# Mutating a minibinder against a phospholipid transport protein

The target was a transporter-binding protein from a phospholipid transport system of Gammaproteobacteria, or possibly one domain of it. Its binding site was a mostly helical surface with both nonpolar and charged side chains.

Target sequence: MSERFTLEHRSDTQARVCGRIDVDNAARALAAGEPLSVARGRLEIDLKDLQSADSVTLAVLLAWSARARRSGGELVYRDVSPRLRSIAHLSDAEGLLGIESRDN

Starting binder, 85 residues: RKEEHEEATRQILKESVSNFDKLISALKAAYGGNKRLRDMAEYILGLIKGAKAVAEPDVGAFPEYLKAIMKNIVDFLDADADVLN

In silico complex, binder last:
């Protein structure tokens, strides 16, 4: 069937992203992230089942994180793919995702 | 070894810039009726144009362009959320 994006809340402190984020669904993905911005405290987002790893995907993740922080919360991304990590490192965005580089 | 790393970096950055171009162009088309969002989108597209020009002649400046583009895209997406709400 169609490749698509889903955002599943597992609990008040855990969510999971599945599928693909791309240019065609980026606007929907941004809107789907609105509940993440109202979370209080720290929310862990599991990226294990996220199948896309391009710069559009990263931009959406960054936007979700910035929006949550503006509202007083914090998103912590888990299982970030090597490719997403590379793009974040190259664009100096690791801190915005909460990912710390091992290469000091 | 350094040339190989720089070539891999250049390819990742070129792909990223291309994807950002498509993303911001699509968002501008969707929200271009809002002057603030249109102006922000046009600013980001200008940064993308600059990154494409630098990418061919000067690999060393490319990461700085990408950082600026990413920061402004985040600001744009945050502003978009405020307008829609």
């Amino acid at each position: 069937m169609s490749e698509r994006f889903t955002l599943e809340h597992r609990s008040d402190t855990q969510a999971r992203v599945c599928g693909r984020i791309d240019v065609d669904n980026a606007a929907r993905a941004l809107a789907a992230g609105e509940p993440l911005s109202v979370a209080r405290g720290r929310l862990e987002i599991d990226l294990k089942d996220l199948q896309s790893a391009d710069s559009v995907t990263l931009a959406v993740l960054l936007a979700w994180s910035a929006r949550a922080r503006r509202s007083g919360g914090e998103l912590v991304y888990r299982d970030v793919s090597p490719r997403l990590r590379s793009i974040a490192h190259l664009s100096d965005a690791e801190g915005l995702l909460g990912i710390e580089s091992r290469d000091n | 070894r350094k040339e190989e790393h720089e070539e891999a970096t250049r390819q990742i950055l070129k792909e990223s810039v291309s994807n950002f171009d498509k993303l911001i162009s699509a968002l501008k088309a969707a929200y271009g009726g809002n002057k603030r969002l249109r102006d922000m989108a046009e600013y980001i597209l200008g940064l993308i144009k600059g990154a494409k020009a630098v990418a061919e002649p000067d690999v060393g400046a490319f990461p700085e362009y990408l950082k600026a583009i990413m920061k402004n895209i985040v600001d744009f997406l945050d502003a978009d959320a405020d307008v829609l709400n």

Helix 1 of the binder lay against target residues including S55, V56, R83 and L90, while helix 3 ran from target S91 past L62 to R67 and R70. All structures and effects described here were computed, and none was confirmed by experiment. Each mutant was built on the running best, initially the starting binder, and compared with it.

1. D78→E lengthened an aspartate on binder helix 3 that formed a salt bridge with target R70. The mutation was predicted to be harmless but no help, and it was not kept. The glutamate rested against target A66 and gave up the salt bridge, suggesting that this charge pair was either dispensable or offset by the new contact.

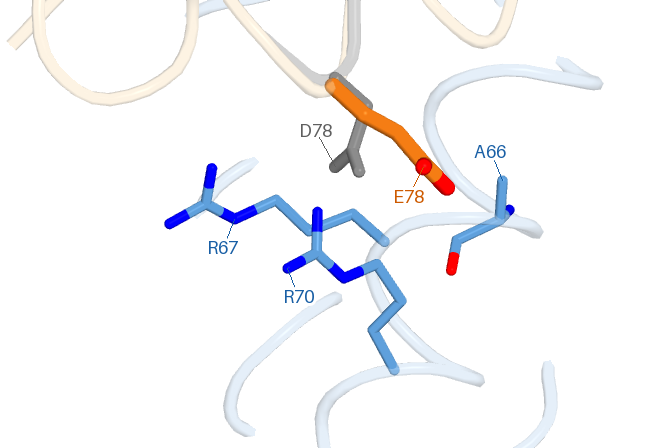
D78→E near target A66, R67 and R70, with the old side chain in gray, the new one in orange and target residues in blue. Only one of the repeated predictions is pictured each time, with dashes for its possible hydrogen bonds; the text goes by what most predictions agree on, which may be fewer bonds.

2. L66→D put an acid in place of a helix 3 leucine that lay against target L90 and S91. By the model, this mutant was less likely to bind, and leucine stayed. No reliable pose emerged, but a charge probably suited the spot poorly, since it would have to shed water beside a nonpolar side chain.

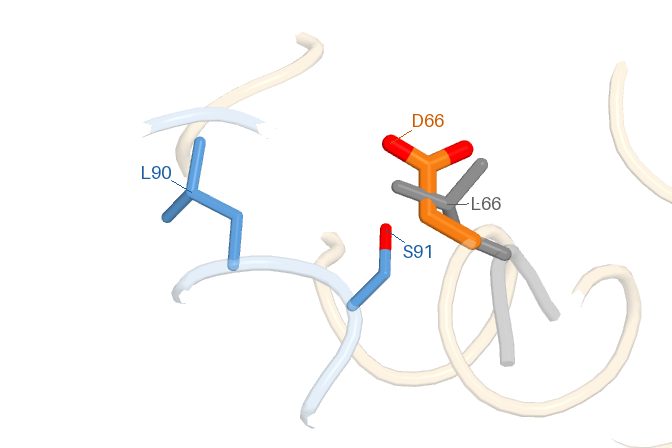
L66→D beside target L90 and S91.

3. L13→R, E15→D, L23→A and L77→F were made together. On binder helix 1, L13 had touched target L90, E15 had paired with target R83, and L23 had met target V56; on helix 3, L77 had contacted target L30 and A63. The set was predicted to destabilize the complex and was dropped. The mutant could not be placed with confidence, and no single mutation could be blamed.

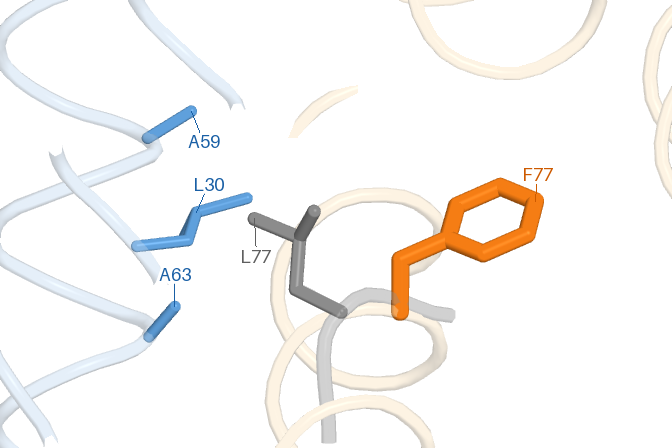
L77→F, overlaid on the earlier design's pose, with target L30, A59 and A63.

4. D78→V swapped the aspartate paired with target R70 for a small, branched hydrophobic residue. It was predicted to stabilize the complex greatly, and the mutant became the running best. Valine settled against target A63 and R67, while binder L23 gained target V23 and binder N19 left target V56. Position 78 apparently favored nonpolar packing, which an alanine and the carbon stem of an arginine can both offer.

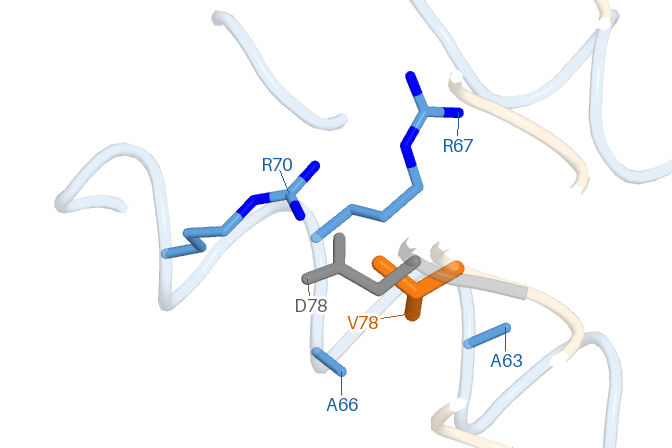
D78→V among target A63, A66, R67 and R70.

5. A81→W enlarged an alanine near the end of helix 3 that touched target R67. The model found binding about as likely as before, so alanine remained. Tryptophan reached target L30 and E34 as well as R67. There was evidently room for the ring, but the extra contact brought no clear benefit.

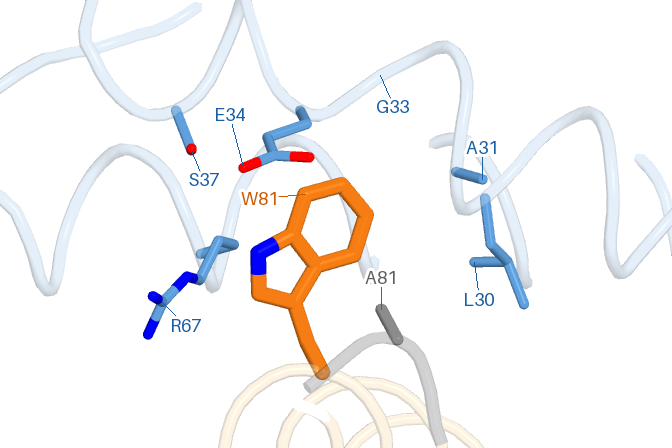
A81→W with nearby target residues, including L30, E34 and R67.

6. L13→M, F20→Y, L66→I and K67→H altered both interface helices. Binder L13 had contacted target L90, F20 target S55 and A59, L66 target L90 and S91, and K67 target S91 and D92. Predicted to be very harmful, the combination was discarded. Methionine kept its contact and histidine hydrogen-bonded to the target backbone, but tyrosine lost target A59 and isoleucine lost target L90. Binder L23, M70 and V78 also lost partners, although V78 found others. Poorer packing across the interface may have outweighed the new bonds.

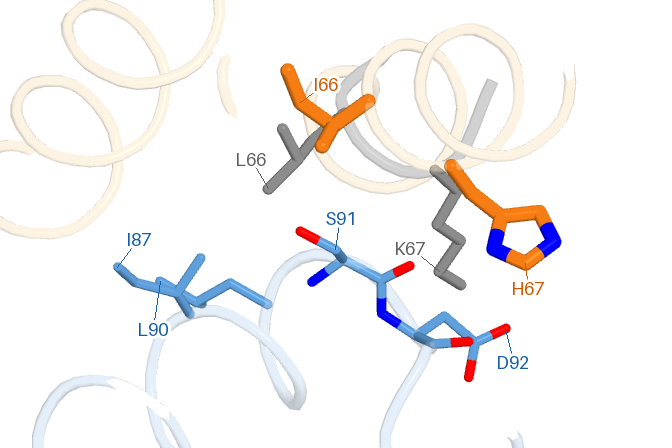
K67→H and L66→I beside target I87, L90, S91 and D92.

7. S16→Q extended a helix 1 serine that made a backbone hydrogen bond with target S55. The mutant was far less likely to bind, by the model, and was set aside. Glutamine added hydrogen bonding to target S55, yet binder I12 and L66 both came away from target L90. The longer side chain may have been too large for the gap between the proteins.

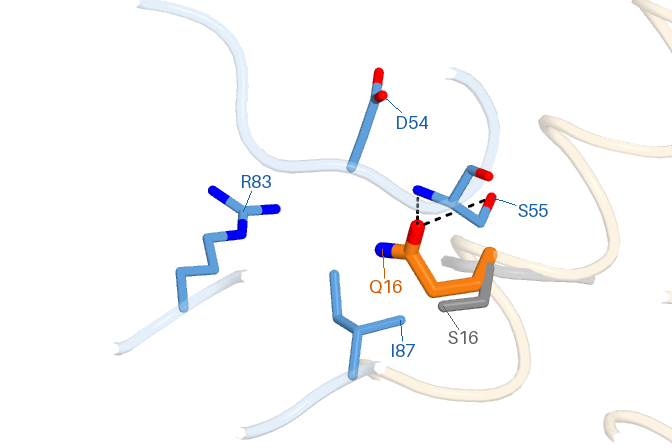
S16→Q with target D54, S55, R83 and I87.

8. F20→Y, on its own, added a hydroxyl to the helix 1 ring that rested on target S55 and A59. This mutation was predicted to be harmful and was not retained. Tyrosine hydrogen-bonded to the backbone of target S55 but no longer met A59, so satisfying the hydroxyl probably came at the expense of nonpolar fit.

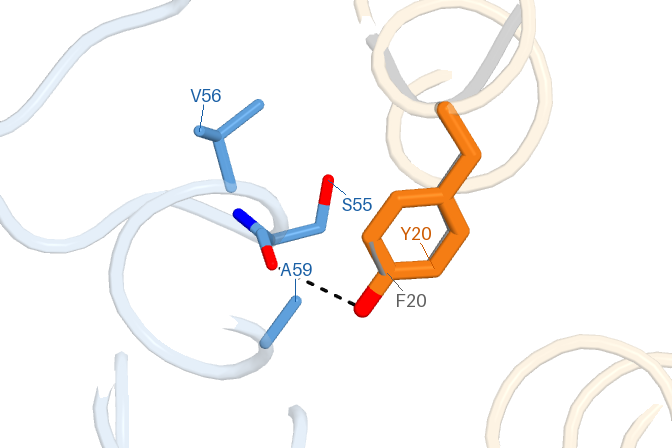
F20→Y beside target S55, V56 and A59.

9. F20→T exchanged the same ring, over target S55 and A59, for a short polar side chain. It was predicted to destabilize the complex severely, and phenylalanine stayed. The pose was too uncertain to read contacts from, but threonine plausibly lacked both the reach and the hydrophobic surface needed here.

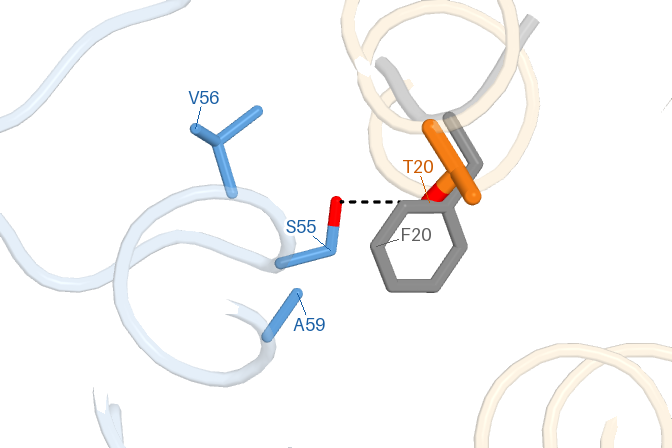
F20→T near target S55, V56 and A59.

10. F20→R placed a long, charged side chain where phenylalanine met target S55 and A59. Binding became far less likely, by the model, and the running best was unchanged. No dependable pose was found. Arginine had ample length, so the cost of burying its charge was a likelier problem.

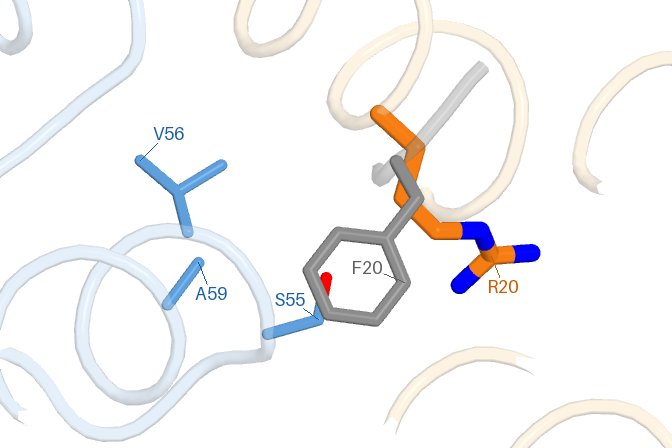
F20→R with target S55, V56 and A59.

11. L23→P, P63→I, L66→K and L84→E came as a group. Binder L23 had nestled against target V23 and V56, and binder L66 against target L90 and S91, whereas binder P63 and L84 only grazed target L90 and A27, respectively. The group was predicted to be very harmful and was rejected. Its placement was uncertain. Proline could have disrupted helix 1 and lysine could have spoiled a nonpolar contact, but neither effect was isolated.

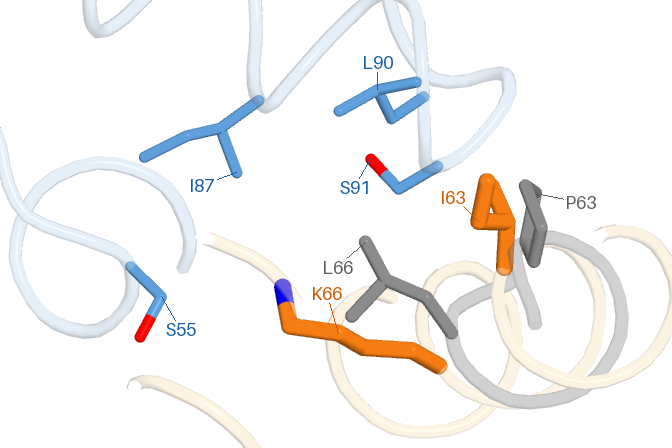
L66→K and P63→I, overlaid on the earlier design's pose, with target S55, I87, L90 and S91.

12. F20→V shrank the side chain facing target S55 and A59 while keeping it hydrophobic. The model judged the mutant far less likely to bind, so it was dropped. It yielded no trustworthy pose. Hydrophobicity alone seemed insufficient: valine, like threonine, is short and branches next to the backbone, and probably could not fill the space.

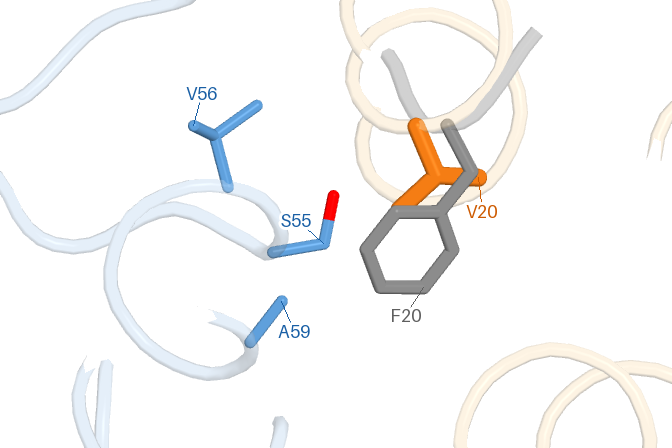
F20→V beside target S55, V56 and A59.

13. S16→F introduced an aromatic ring at the serine with the backbone hydrogen bond to target S55. The mutation was predicted to destabilize the complex strongly and was not kept. The ring pressed on target S55 without that bond. Binder N19 gained a hydrogen bond to the same serine, but binder E15 moved close to the like charge of target D54, and binder K67 lost target S91. As with glutamine, excess bulk seemed to displace neighboring residues.

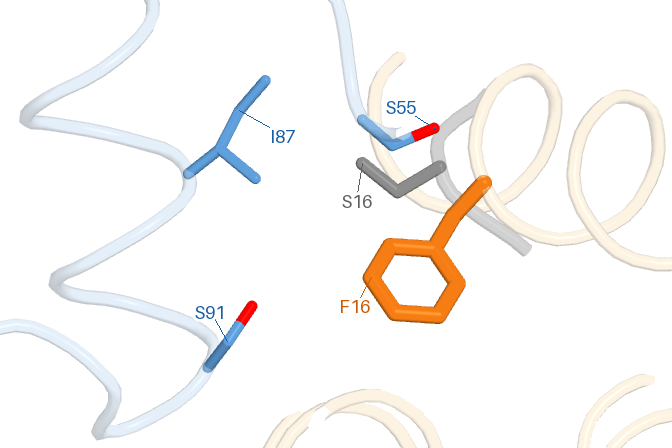
S16→F with target S55, I87 and S91.

14. P63→Q replaced a proline early in helix 3 that only brushed target L90. Predicted to be helpful, the mutation joined the running best. Glutamine lay against target L90 and hydrogen-bonded to its backbone. The likely advantage was that it added an interaction without displacing existing ones.

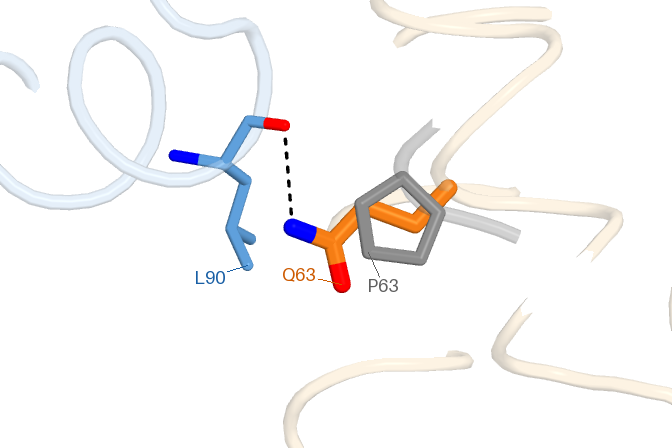
P63→Q next to target L90.

15. E15→Y removed the helix 1 glutamate that formed a salt bridge with target R83. By the model, the mutant was much less likely to bind, and glutamate was retained. Tyrosine made only glancing contact with target D54. Packing shifted elsewhere, and binder D82 lost its salt bridge with target R67. Unlike the original charge pair at binder position 78, the one at position 15 appeared to matter.

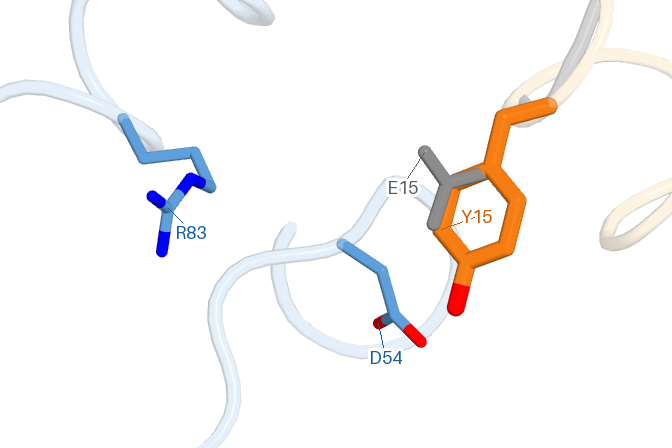
E15→Y near target D54 and R83.

16. D80→L made a hydrophobic residue of a helix 3 aspartate that scarcely reached target L30. It was predicted to stabilize the complex and was carried forward. Leucine fitted against target L30, and binder Y31 and L84 both closed onto target A27. Trading a charge for a nonpolar side chain probably let this edge of the interface sit more snugly.

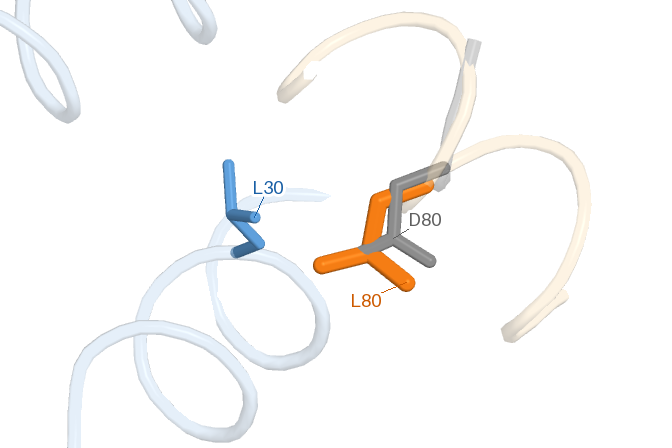
D80→L next to target L30.

17. L23→F, Q63→V, L80→M and A81→G were combined. Binder L23 had touched target V23 and V56, Q63 had bonded to the backbone of target L90, and binder L80 and A81 had met target L30 and R67, respectively. The set was predicted to be harmful, leaving the running best as it was. Phenylalanine added target A26, but valine lacked the hydrogen bond, methionine shifted to target A27, and glycine made little contact. Any of these could have contributed, as could glycine's tendency to loosen helices.

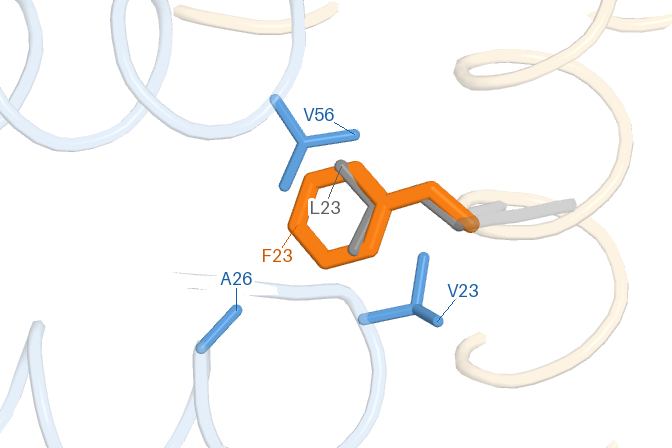
L23→F among target V23, A26 and V56.

18. F20→L substituted a large aliphatic side chain for the ring on target S55 and A59. The mutation was predicted to be harmless, though with no clear gain it was not adopted. Leucine held target S55 but not A59, while binder L66 lost target S91 and binder L77 lost target V60. Longer than valine and fully nonpolar, leucine apparently filled enough of the space.

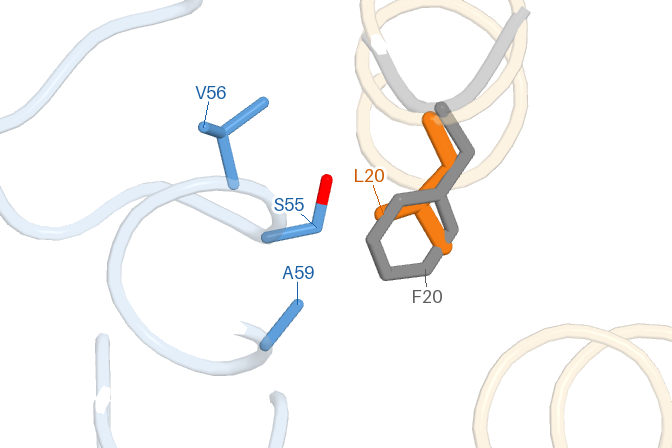
F20→L beside target S55, V56 and A59.

19. R1→S, S16→V, F20→L and I73→V were made at once. Binder R1 had no lasting contact, S16 had its backbone bond to target S55, F20 lay on target S55 and A59, and binder I73 just skimmed target A59. This mutant was more likely to bind, by the model, and became the running best. Binder V16 kept the backbone bond and added packing against target S55 and I87. Binder L20 met target S55, binder S1 and V73 still made little or no contact, and binder T9, M70 and L77 lost some packing. A compact hydrophobic residue at position 16 was a plausible source of the gain, but that mutation was never tested alone.

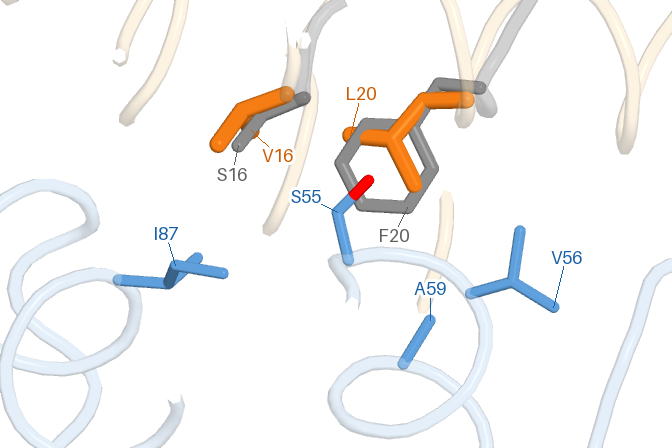
F20→L and S16→V with target S55, V56, A59 and I87.

Mutant 19 was the best design overall and, by the model, far more likely to bind than the start, with a confidently predicted interface. It carried R1→S, S16→V, F20→L, P63→Q, I73→V, D78→V and D80→L.

Final sequence: SKEEHEEATRQILKEVVSNLDKLISALKAAYGGNKRLRDMAEYILGLIKGAKAVAEPDVGAFQEYLKAIMKNVVDFLVALADVLN

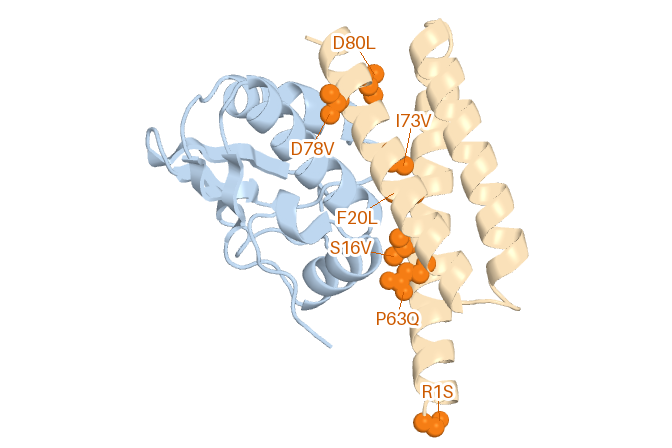
The final complex, with the target in pale blue, the binder in pale orange and side chains that differ from the start as orange spheres.

On binder helix 1, the predictions favored a glutamate at position 15 to pair with target R83, and a small residue at position 16 that preserved the backbone bond to target S55. Binder position 20 called for a sizable, wholly nonpolar side chain, either phenylalanine or leucine. Binder L23 covered target V23 and V56, while binder I12 and L13 gathered around target L90.

On binder helix 3, the predictions favored glutamine at position 63 and leucine at position 66, both against target L90. Binder M70, V74 and L77 formed a hydrophobic strip over target A59, L62 and A63, though none was varied alone. Extending that strip was predicted to help, with binder L80 on target L30 and, above all, binder V78 on target A63 and R67.

The predictions argued against bulk at binder position 16, short or polar side chains at 20, a charge at 66 and loss of the salt bridge at 15. Extra contacts did not reliably help, and added hydrogen bonds were favored only where the surrounding nonpolar packing survived.